The binder covered a patch of short helices and connecting loops, with both nonpolar and polar side chains exposed, on the target, a portion of linear gramicidin synthase subunit D from Streptomyces. All structures and binding effects described here came from computer modelling, and none was measured at the bench.

Target sequence: MESEMLALVARIWRDVLAVETIEPTDDFFELGGHSLLGSQVLARLGKETGARLSLRLFAECPTLESFAHAVDAEVRAGRR

Starting nanobody (VHH): QVQLQESGGGLVQAGGSLRLSCAKSGRPLVIIQMGWFRQAPGKEREFVAAITWRGGITNYADSVKGRFTILRDKGMNTAYLQMNSLEPEDTAVYYCAAMGIGEDEDEDGLFWGQGTQVTVSS

The predicted pose of the binder on its target:
């Protein structure tokens, strides 16, 4: 996973969740995430990356680093 | 289609209690999180409480912490909101919301109930 993707996802999570700091192991839902905030995260990432992202990512990859890894994989798949 | 059915709303005096229920039915949905939002007249819809289906992680709006409790029954595909110590400011239409993944990739994954009125009289 590229450090640029982790930084991008972290920035978006911080903005949407309104938290000052975030660690790679932090869980979206434990930080106060809910359905509308999740939709905002996906919309922003779609706009930034061009990838089609699914709410499934939150179910399967709820931590920042796991989510960022999954987003990176989707972006790489789309570039091919 | 996916359906969310709310029940349990009504009129109650300040200091009283109500219990809302939201049951998912209809087409298959992998539920990620269920919860409630509310909308008072002239205000924007605001978050109230939510619970994840897998881990039972709960979150509450500051305005309801200590008074409201969200619970889930995974076998019944149902979430409950126990509302204690109700205040007139809690008067609103309460909307159940579910974050989930349906059978179709094009589904938004955010589903809403029709709303149930909660009125708290002073």
């Amino acid at each position: 996973m590229e450090s640029e993707m982790l930084a991008l996802v972290a920035r978006i999570w911080r903005d949407v969740l309104a938290v000052e700091t975030i660690e790679p192991t932090d869980d979206f839902f434990e930080l106060g995430g809910h359905s509308l905030l999740g939709s905002q995260v996906l919309a922003r990432l779609g706009k930034e990356t061009g990838a089609r992202l699914s709410l499934r990512l939150f179910a399967e990859c709820p931590t920042l680093e796991s989510f960022a890894h999954a987003v990176d994989a989707e972006v790489r798949a789309g570039r091919r | 289609q996916v359906q969310l059915q709310e029940s349990g709303g009504g009129l109650v005096q300040a200091g009283g209690s109500l219990r809302l229920s939201c049951a998912k039915s209809g087409r298959p949905l992998v539920i990620i999180q269920m919860g409630w939002f509310r909308q008072a007249p002239g205000k924007e819809r605001e978050f109230v409480a939510a619970i994840t289906w897998r881990g039972g992680i709960t979150n509450y709006a500051d305005s309801v912490k200590g008074r409201f409790t969200i619970l889930r029954d995974k076998g019944m595909n149902t979430a409950y909101l126990q509302m204690n110590s109700l205040e007139p400011e809690d008067t609103a239409v309460y909307y159940c919301a579910a974050m989930g993944i349906g059978e179709d990739e094009d589904e938004d994954g955010l589903f809403w109930g029709q709303g149930t009125q909660v009125t708290v009289s002073s």

Residues are numbered sequentially along each chain, without an antibody numbering scheme. Mutations always refer to the binder. Each variant was made from, and compared with, the baseline, meaning the best design up to that point.

## Variant 1: I32L/T52Q

The prediction for I32L/T52Q was that binding fell sharply. In CDR1, I32 had touched the target's F29 and A59, whereas leucine reached only A59. In CDR2, glutamine kept threonine's contact with F29. Shifting the side-chain branch at 32 may have loosened the fit, though the mutations were not tested separately.

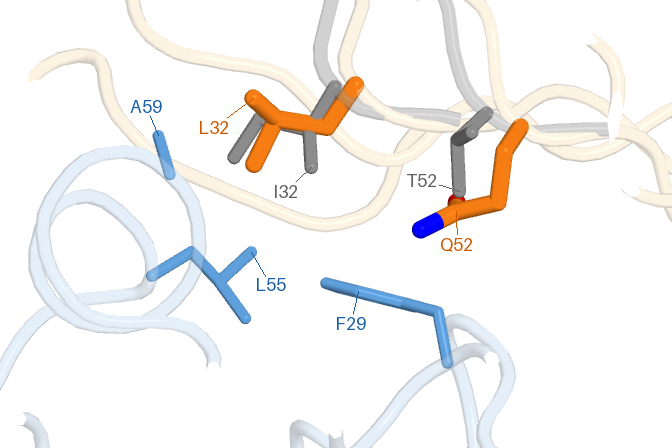
I32L/T52Q near target F29, L55 and A59, with old side chains gray, new ones orange and target residues blue. These views use one predicted model apiece and draw its polar contacts as dashes; some don't hold up in repeat predictions, and the text doesn't count them.

## Variant 2: R54Q/I101N

Introduced into the binder, R54Q/I101N left predicted affinity about the same. Position 54 in CDR2 made no lasting contact with either side chain. In CDR3, asparagine lay against target R56 as isoleucine had. The binder's G102 gained a backbone hydrogen bond to R56 while its Q33 lost one to target S35, perhaps an even trade. The baseline stayed.

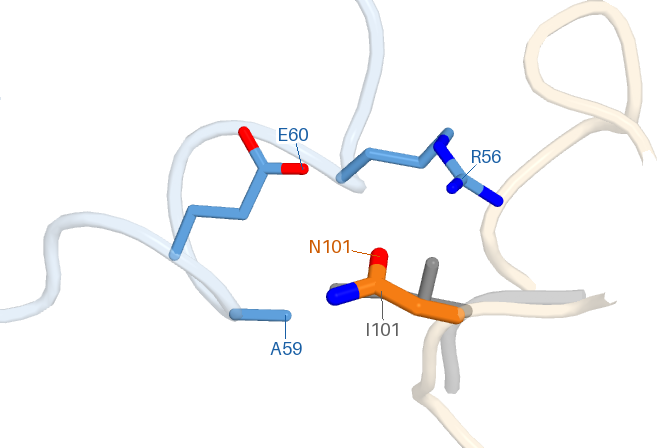
I101N near target R56, A59 and E60, with the old binder laid onto the new pose.

## Variant 3: N59V/L110F

For N59V/L110F, predicted affinity improved. Valine in CDR2 gave up a hydrogen bond to the target's F29 backbone but still touched G32. In CDR3, L110 had met only target S35; phenylalanine also reached G38, S39, L42 and L55, plausibly because a broad ring suits that partly nonpolar surface. New contacts also joined binder M99, G102 and D108 to target F58, R56 and L55, respectively. This became the baseline.

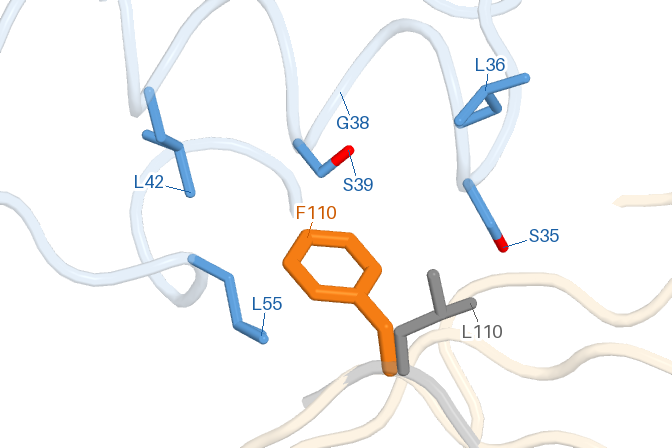
L110F among target S35, L36, G38, S39, L42 and L55.

## Variant 4: Q33R/I101D

Modelled binding dropped steeply with Q33R/I101D, and the complex could not be placed reliably. Q33 in CDR1 had lain against target F29 and H34 and hydrogen-bonded to the backbone of G33 and S35. Arginine may have been too long for that spot, although aspartate also replaced the nonpolar contact of binder I101 with target R56.

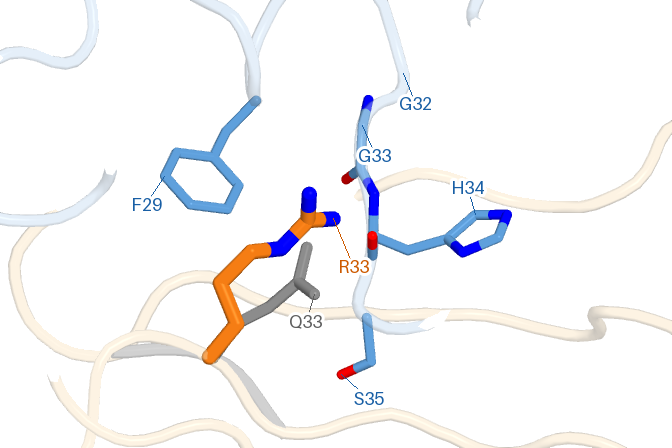
Q33R near target F29, G33, H34 and S35, with the variant laid onto the earlier pose.

## Variant 5: V59N/F110D

The V59N/F110D binder was predicted to bind more weakly. N59 recovered its hydrogen bond to target F29. D110 touched target S35 and hydrogen-bonded to S39, but lost G38, L42 and L55. A small charged group was probably a poor substitute for the ring beside those leucines.

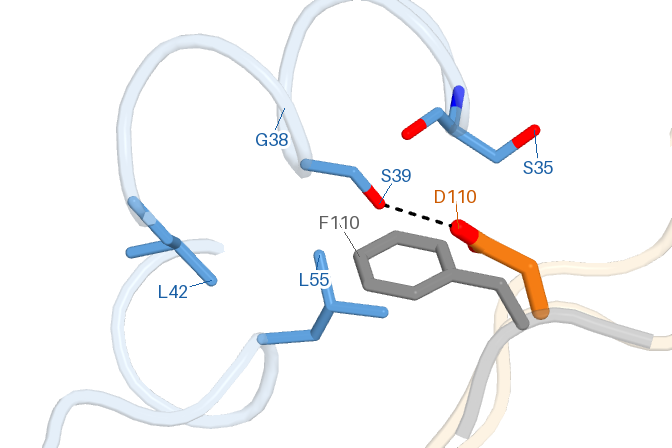
F110D beside target S35, G38, S39, L42 and L55.

## Variant 6: G100W/I101N

For G100W/I101N, predicted affinity was heavily compromised. G100 in CDR3 had grazed target L55; tryptophan found no stable partner, while N101 stayed against target R56. Elsewhere, binder D106 gained a salt bridge to target R52, but binder E105 approached the like-charged target E74, and M99, D108 and F110 each lost a contact. Since I101N had been tolerated in variant 2, tryptophan disturbing the loop seemed the likelier cause.

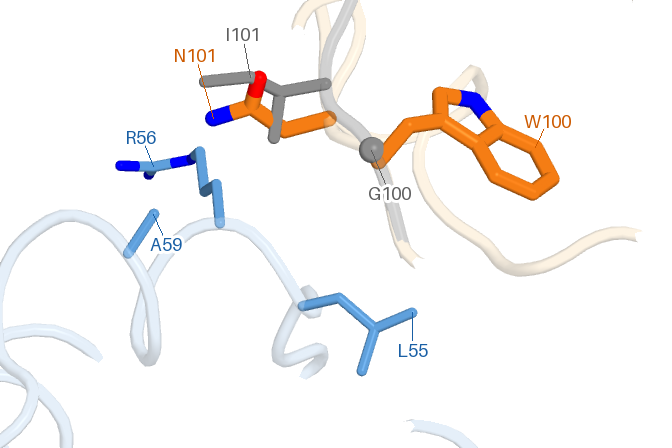
G100W/I101N near target L55, R56 and A59.

## Variant 7: G102E/F110L

The call for G102E/F110L was a decline in predicted binding. Glutamate lost the glycine's backbone hydrogen bond to target R56, and binder D108 lost its salt bridge to that arginine. L110 touched only target S35 and L36. Either the disturbed bonding or the smaller nonpolar footprint could have been responsible.

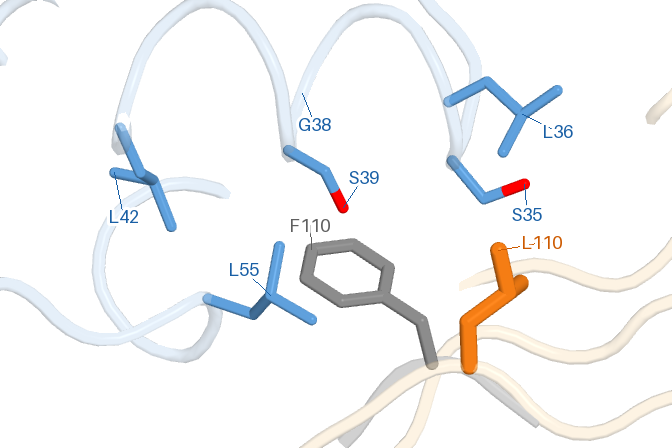
F110L beside target S35, L36, G38, S39, L42 and L55.

## Variant 8: I32F/G100I

With I32F/G100I, expected affinity was much lower. F32 kept isoleucine's contacts with target F29 and A59, and I100 lost glycine's faint touch on target L55. Binder M99 no longer met target F29, so the added bulk may have displaced it from that ring.

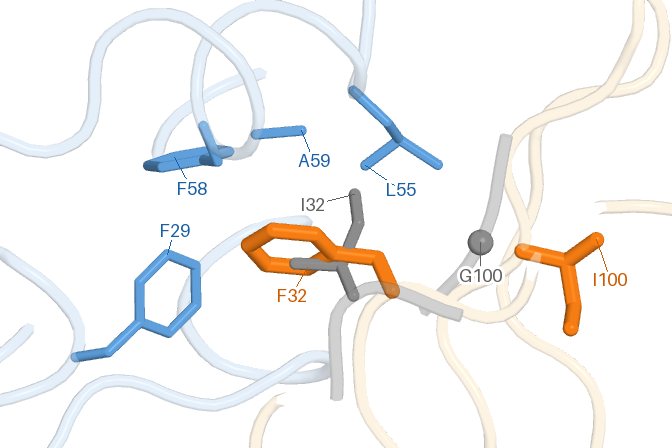
I32F/G100I near target F29, L55, F58 and A59.

## Variant 9: I101V/D104G

Predicted affinity for I101V/D104G was reduced. Valine kept the contact with target R56 and added L55, while glycine lost the aspartate's marginal contact with R56. These small changes did not readily explain the result, though glycine may have made CDR3 more flexible.

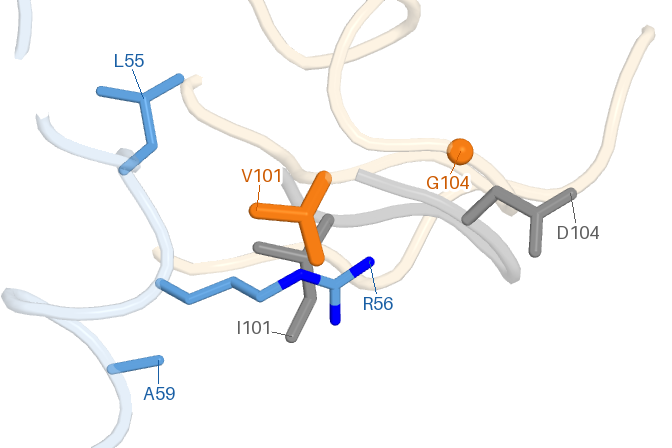
I101V/D104G near target L55, R56 and A59.

## Variant 10: G100V/D108E

The forecast for G100V/D108E was essentially flat binding. V100 only skimmed target L55, as glycine had. E108 traded aspartate's packing against target L55 and R56 for a hydrogen bond to target S54, and kept the salt bridge to R56. Either acid apparently served, and the baseline was retained.

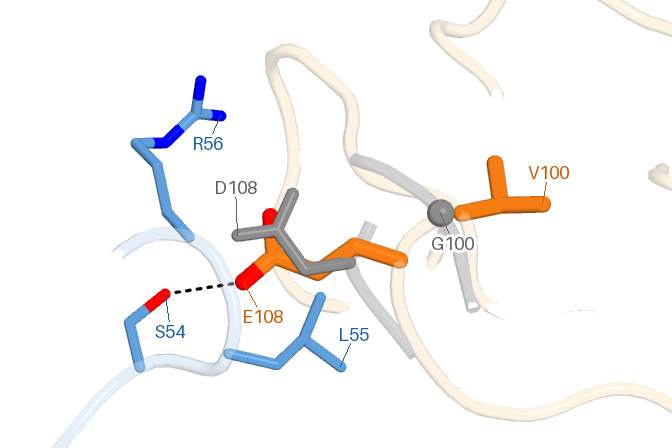
G100V/D108E near target S54, L55 and R56.

## Variant 11: M99R/G102K

Once M99R/G102K was introduced, predicted affinity plunged and no dependable binding pose emerged. M99 in CDR3 had nestled against target F29 and F58, and G102 had hydrogen-bonded to target R56. Positive charges could have been unwelcome both among those rings and beside the arginine.

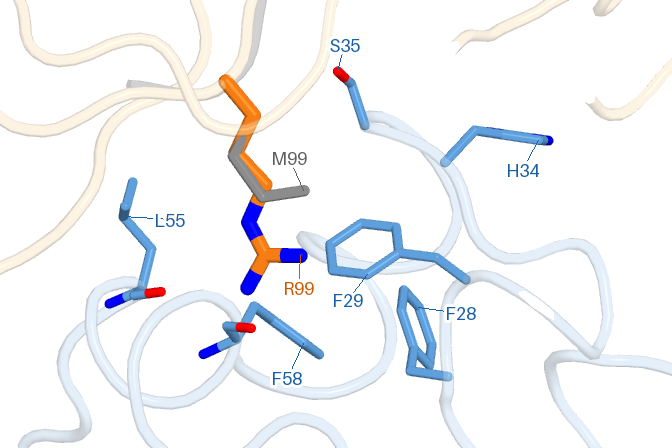
M99R near target F29, H34, L55 and F58, with the variant laid onto the earlier pose.

## Variant 12: A98H/E105V

A98H/E105V fell in the class of much weaker predicted binders, with an uncertain pose. A98 had made no regular target contact, while E105 had rested against target R56. Histidine may have crowded the base of CDR3, or losing an acid near the arginine may have mattered.

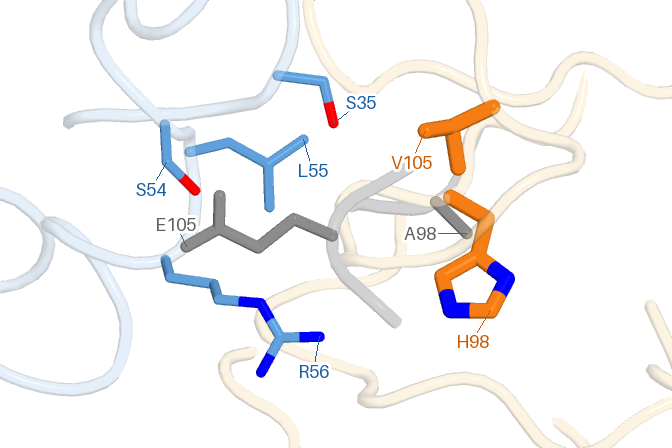
A98H/E105V near target S35, S54, L55 and R56, with the variant laid onto the earlier pose.

## Variant 13: A97S/A98G

For A97S/A98G, computed binding held roughly level. Serine brushed target S35 as alanine had, and position 98 remained out of contact. Small residues seemed acceptable at the base of CDR3, but neither mutation was carried forward.

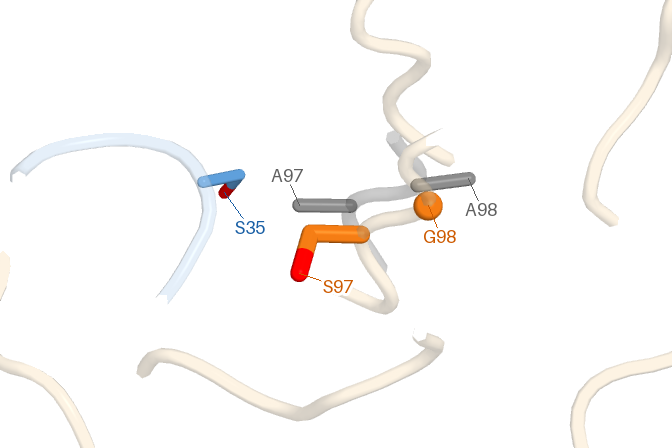
A97S/A98G near target S35.

## Variant 14: Q33F/I101Q

The Q33F/I101Q binder had far lower predicted affinity and no trustworthy pose. A phenylalanine side chain could not reproduce Q33's hydrogen bonds to the target's G33 and S35 backbone. Glutamine replaced I101 beside target R56, but the similar asparagine had been tolerated in variant 2, so suspicion fell mainly on position 33.

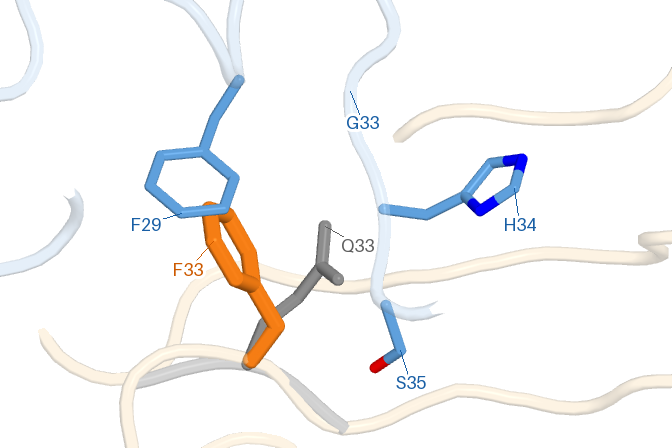
Q33F near target F29, G33, H34 and S35, with the variant laid onto the earlier pose.

## Variant 15: A97G/G100L

Predicted affinity for A97G/G100L was higher. Before and after, position 97 only grazed target S35 and position 100 only grazed target L55. Binder E105 gained a contact with target S54, hinting at an adjustment of CDR3, but direct contacts did not explain the gain. This became the baseline.

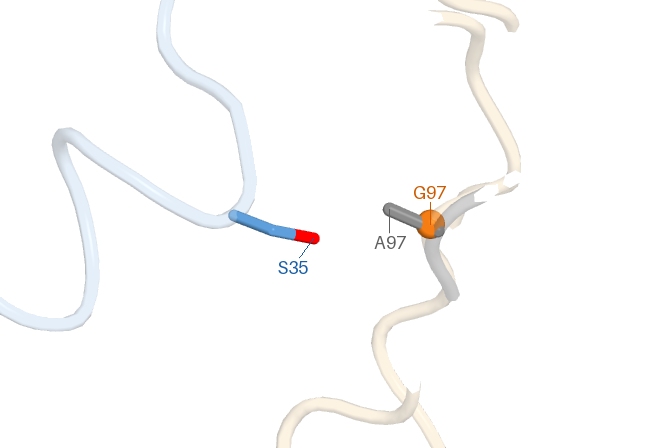
A97G near target S35.

## Variant 16: A50G/F110L

The verdict on A50G/F110L was weaker modelled binding. In CDR2, glycine lost alanine's slight contact with target H34. L110 again reached only target S35 and L36, and binder I101 and D108 both lost target L55. Echoing variant 7, this suggested that the ring helped hold CDR3 against the target.

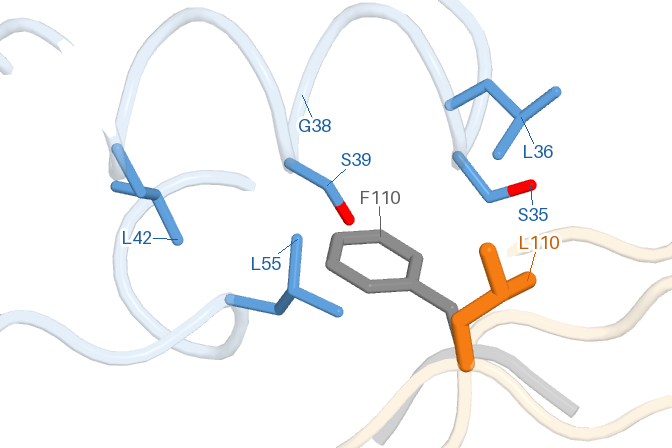
F110L beside target S35, L36, G38, S39, L42 and L55.

## Variant 17: I32Y/F110Y

Introducing I32Y/F110Y greatly weakened predicted affinity. Y32 kept target F29 and A59 and added both packing and a backbone hydrogen bond with F58. Y110, however, retained only target S35, perhaps because its hydroxyl did not fit where the phenylalanine ring had sat. Position 32 could also have contributed, as every variant altering it had fared poorly.

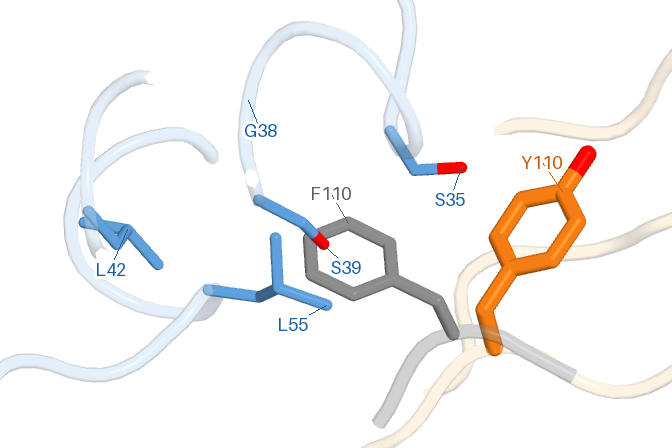
F110Y beside target S35, G38, S39, L42 and L55.

## Variant 18: G102Y/D104L

For G102Y/D104L, expected affinity was severely compromised. Y102 preserved the backbone hydrogen bond to target R56, but L104 lost the one that D104 made in this baseline. Binder E105 lost target S54 and R56, and binder F110 lost target L42. The larger, less polar residues may have reshaped CDR3.

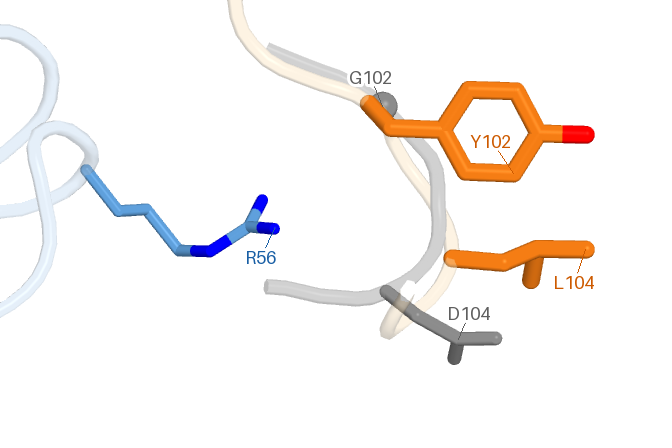
G102Y/D104L near target R56.

## Variant 19: R54S/V59N

The prediction for R54S/V59N was stronger binding. Binder position 54 remained away from the target. N59 kept the contact with target G32 and restored the hydrogen bond to the F29 backbone, which valine's side chain cannot make. That bond plausibly helped now that F110 was present, unlike in variant 5, although R54S may have contributed. Both mutations were kept.

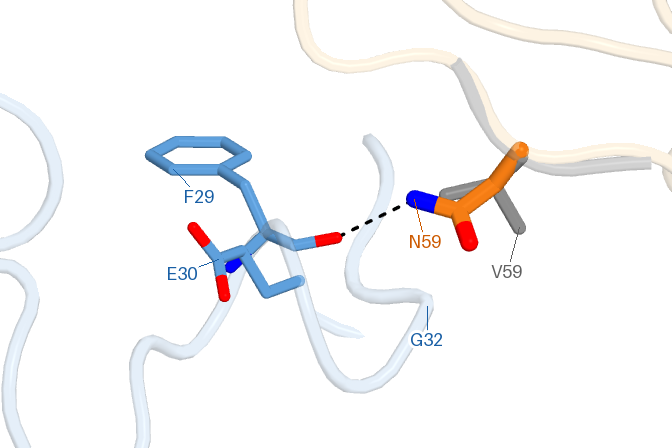
V59N near target F29, E30 and G32.

## The resulting design

Variant 19 was the best overall, with a confidently modelled interface and much better predicted binding than the start. It carried R54S, A97G, G100L and L110F, with position 59 back at asparagine.

Final sequence: QVQLQESGGGLVQAGGSLRLSCAKSGRPLVIIQMGWFRQAPGKEREFVAAITWSGGITNYADSVKGRFTILRDKGMNTAYLQMNSLEPEDTAVYYCGAMLIGEDEDEDGFFWGQGTQVTVSS

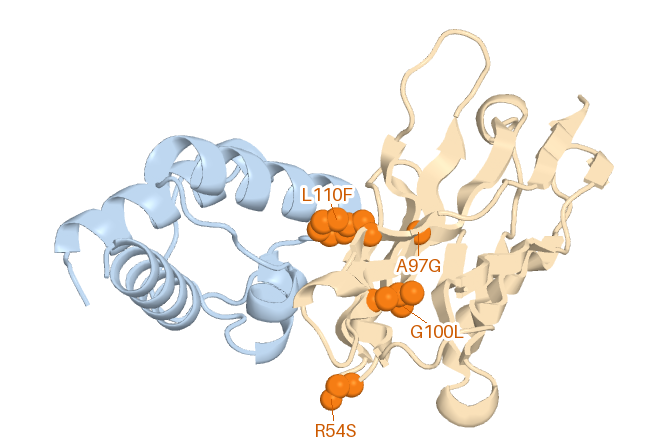
The final complex, with the target pale blue, the binder pale orange and side chains differing from the start as orange spheres.

Because mutations came in pairs, preferences at single positions remained inferences. The predictions favored surrounding target F29 with the binder's I32, T52, I57 and M99, mostly nonpolar side chains, while Q33 and N59 supplied amides to hydrogen-bond with the nearby target backbone. Framework F37, F47 and W112, never varied, laid aromatic rings over target H34 to L36. At binder position 110, phenylalanine was favored for spanning target S35, G38, S39, L42 and L55. Around target R56, the models favored an acid at binder 108, backbone hydrogen bonding from G102, and retention of D104 and E105.

The predictions argued against replacing the binder's I32 or Q33, putting leucine, aspartate or tyrosine at 110, or adding positive charge at 99 and 102. They favored small residues at 97 and 98, and accepted valine or leucine at 100, whereas variants with tryptophan or isoleucine there did poorly.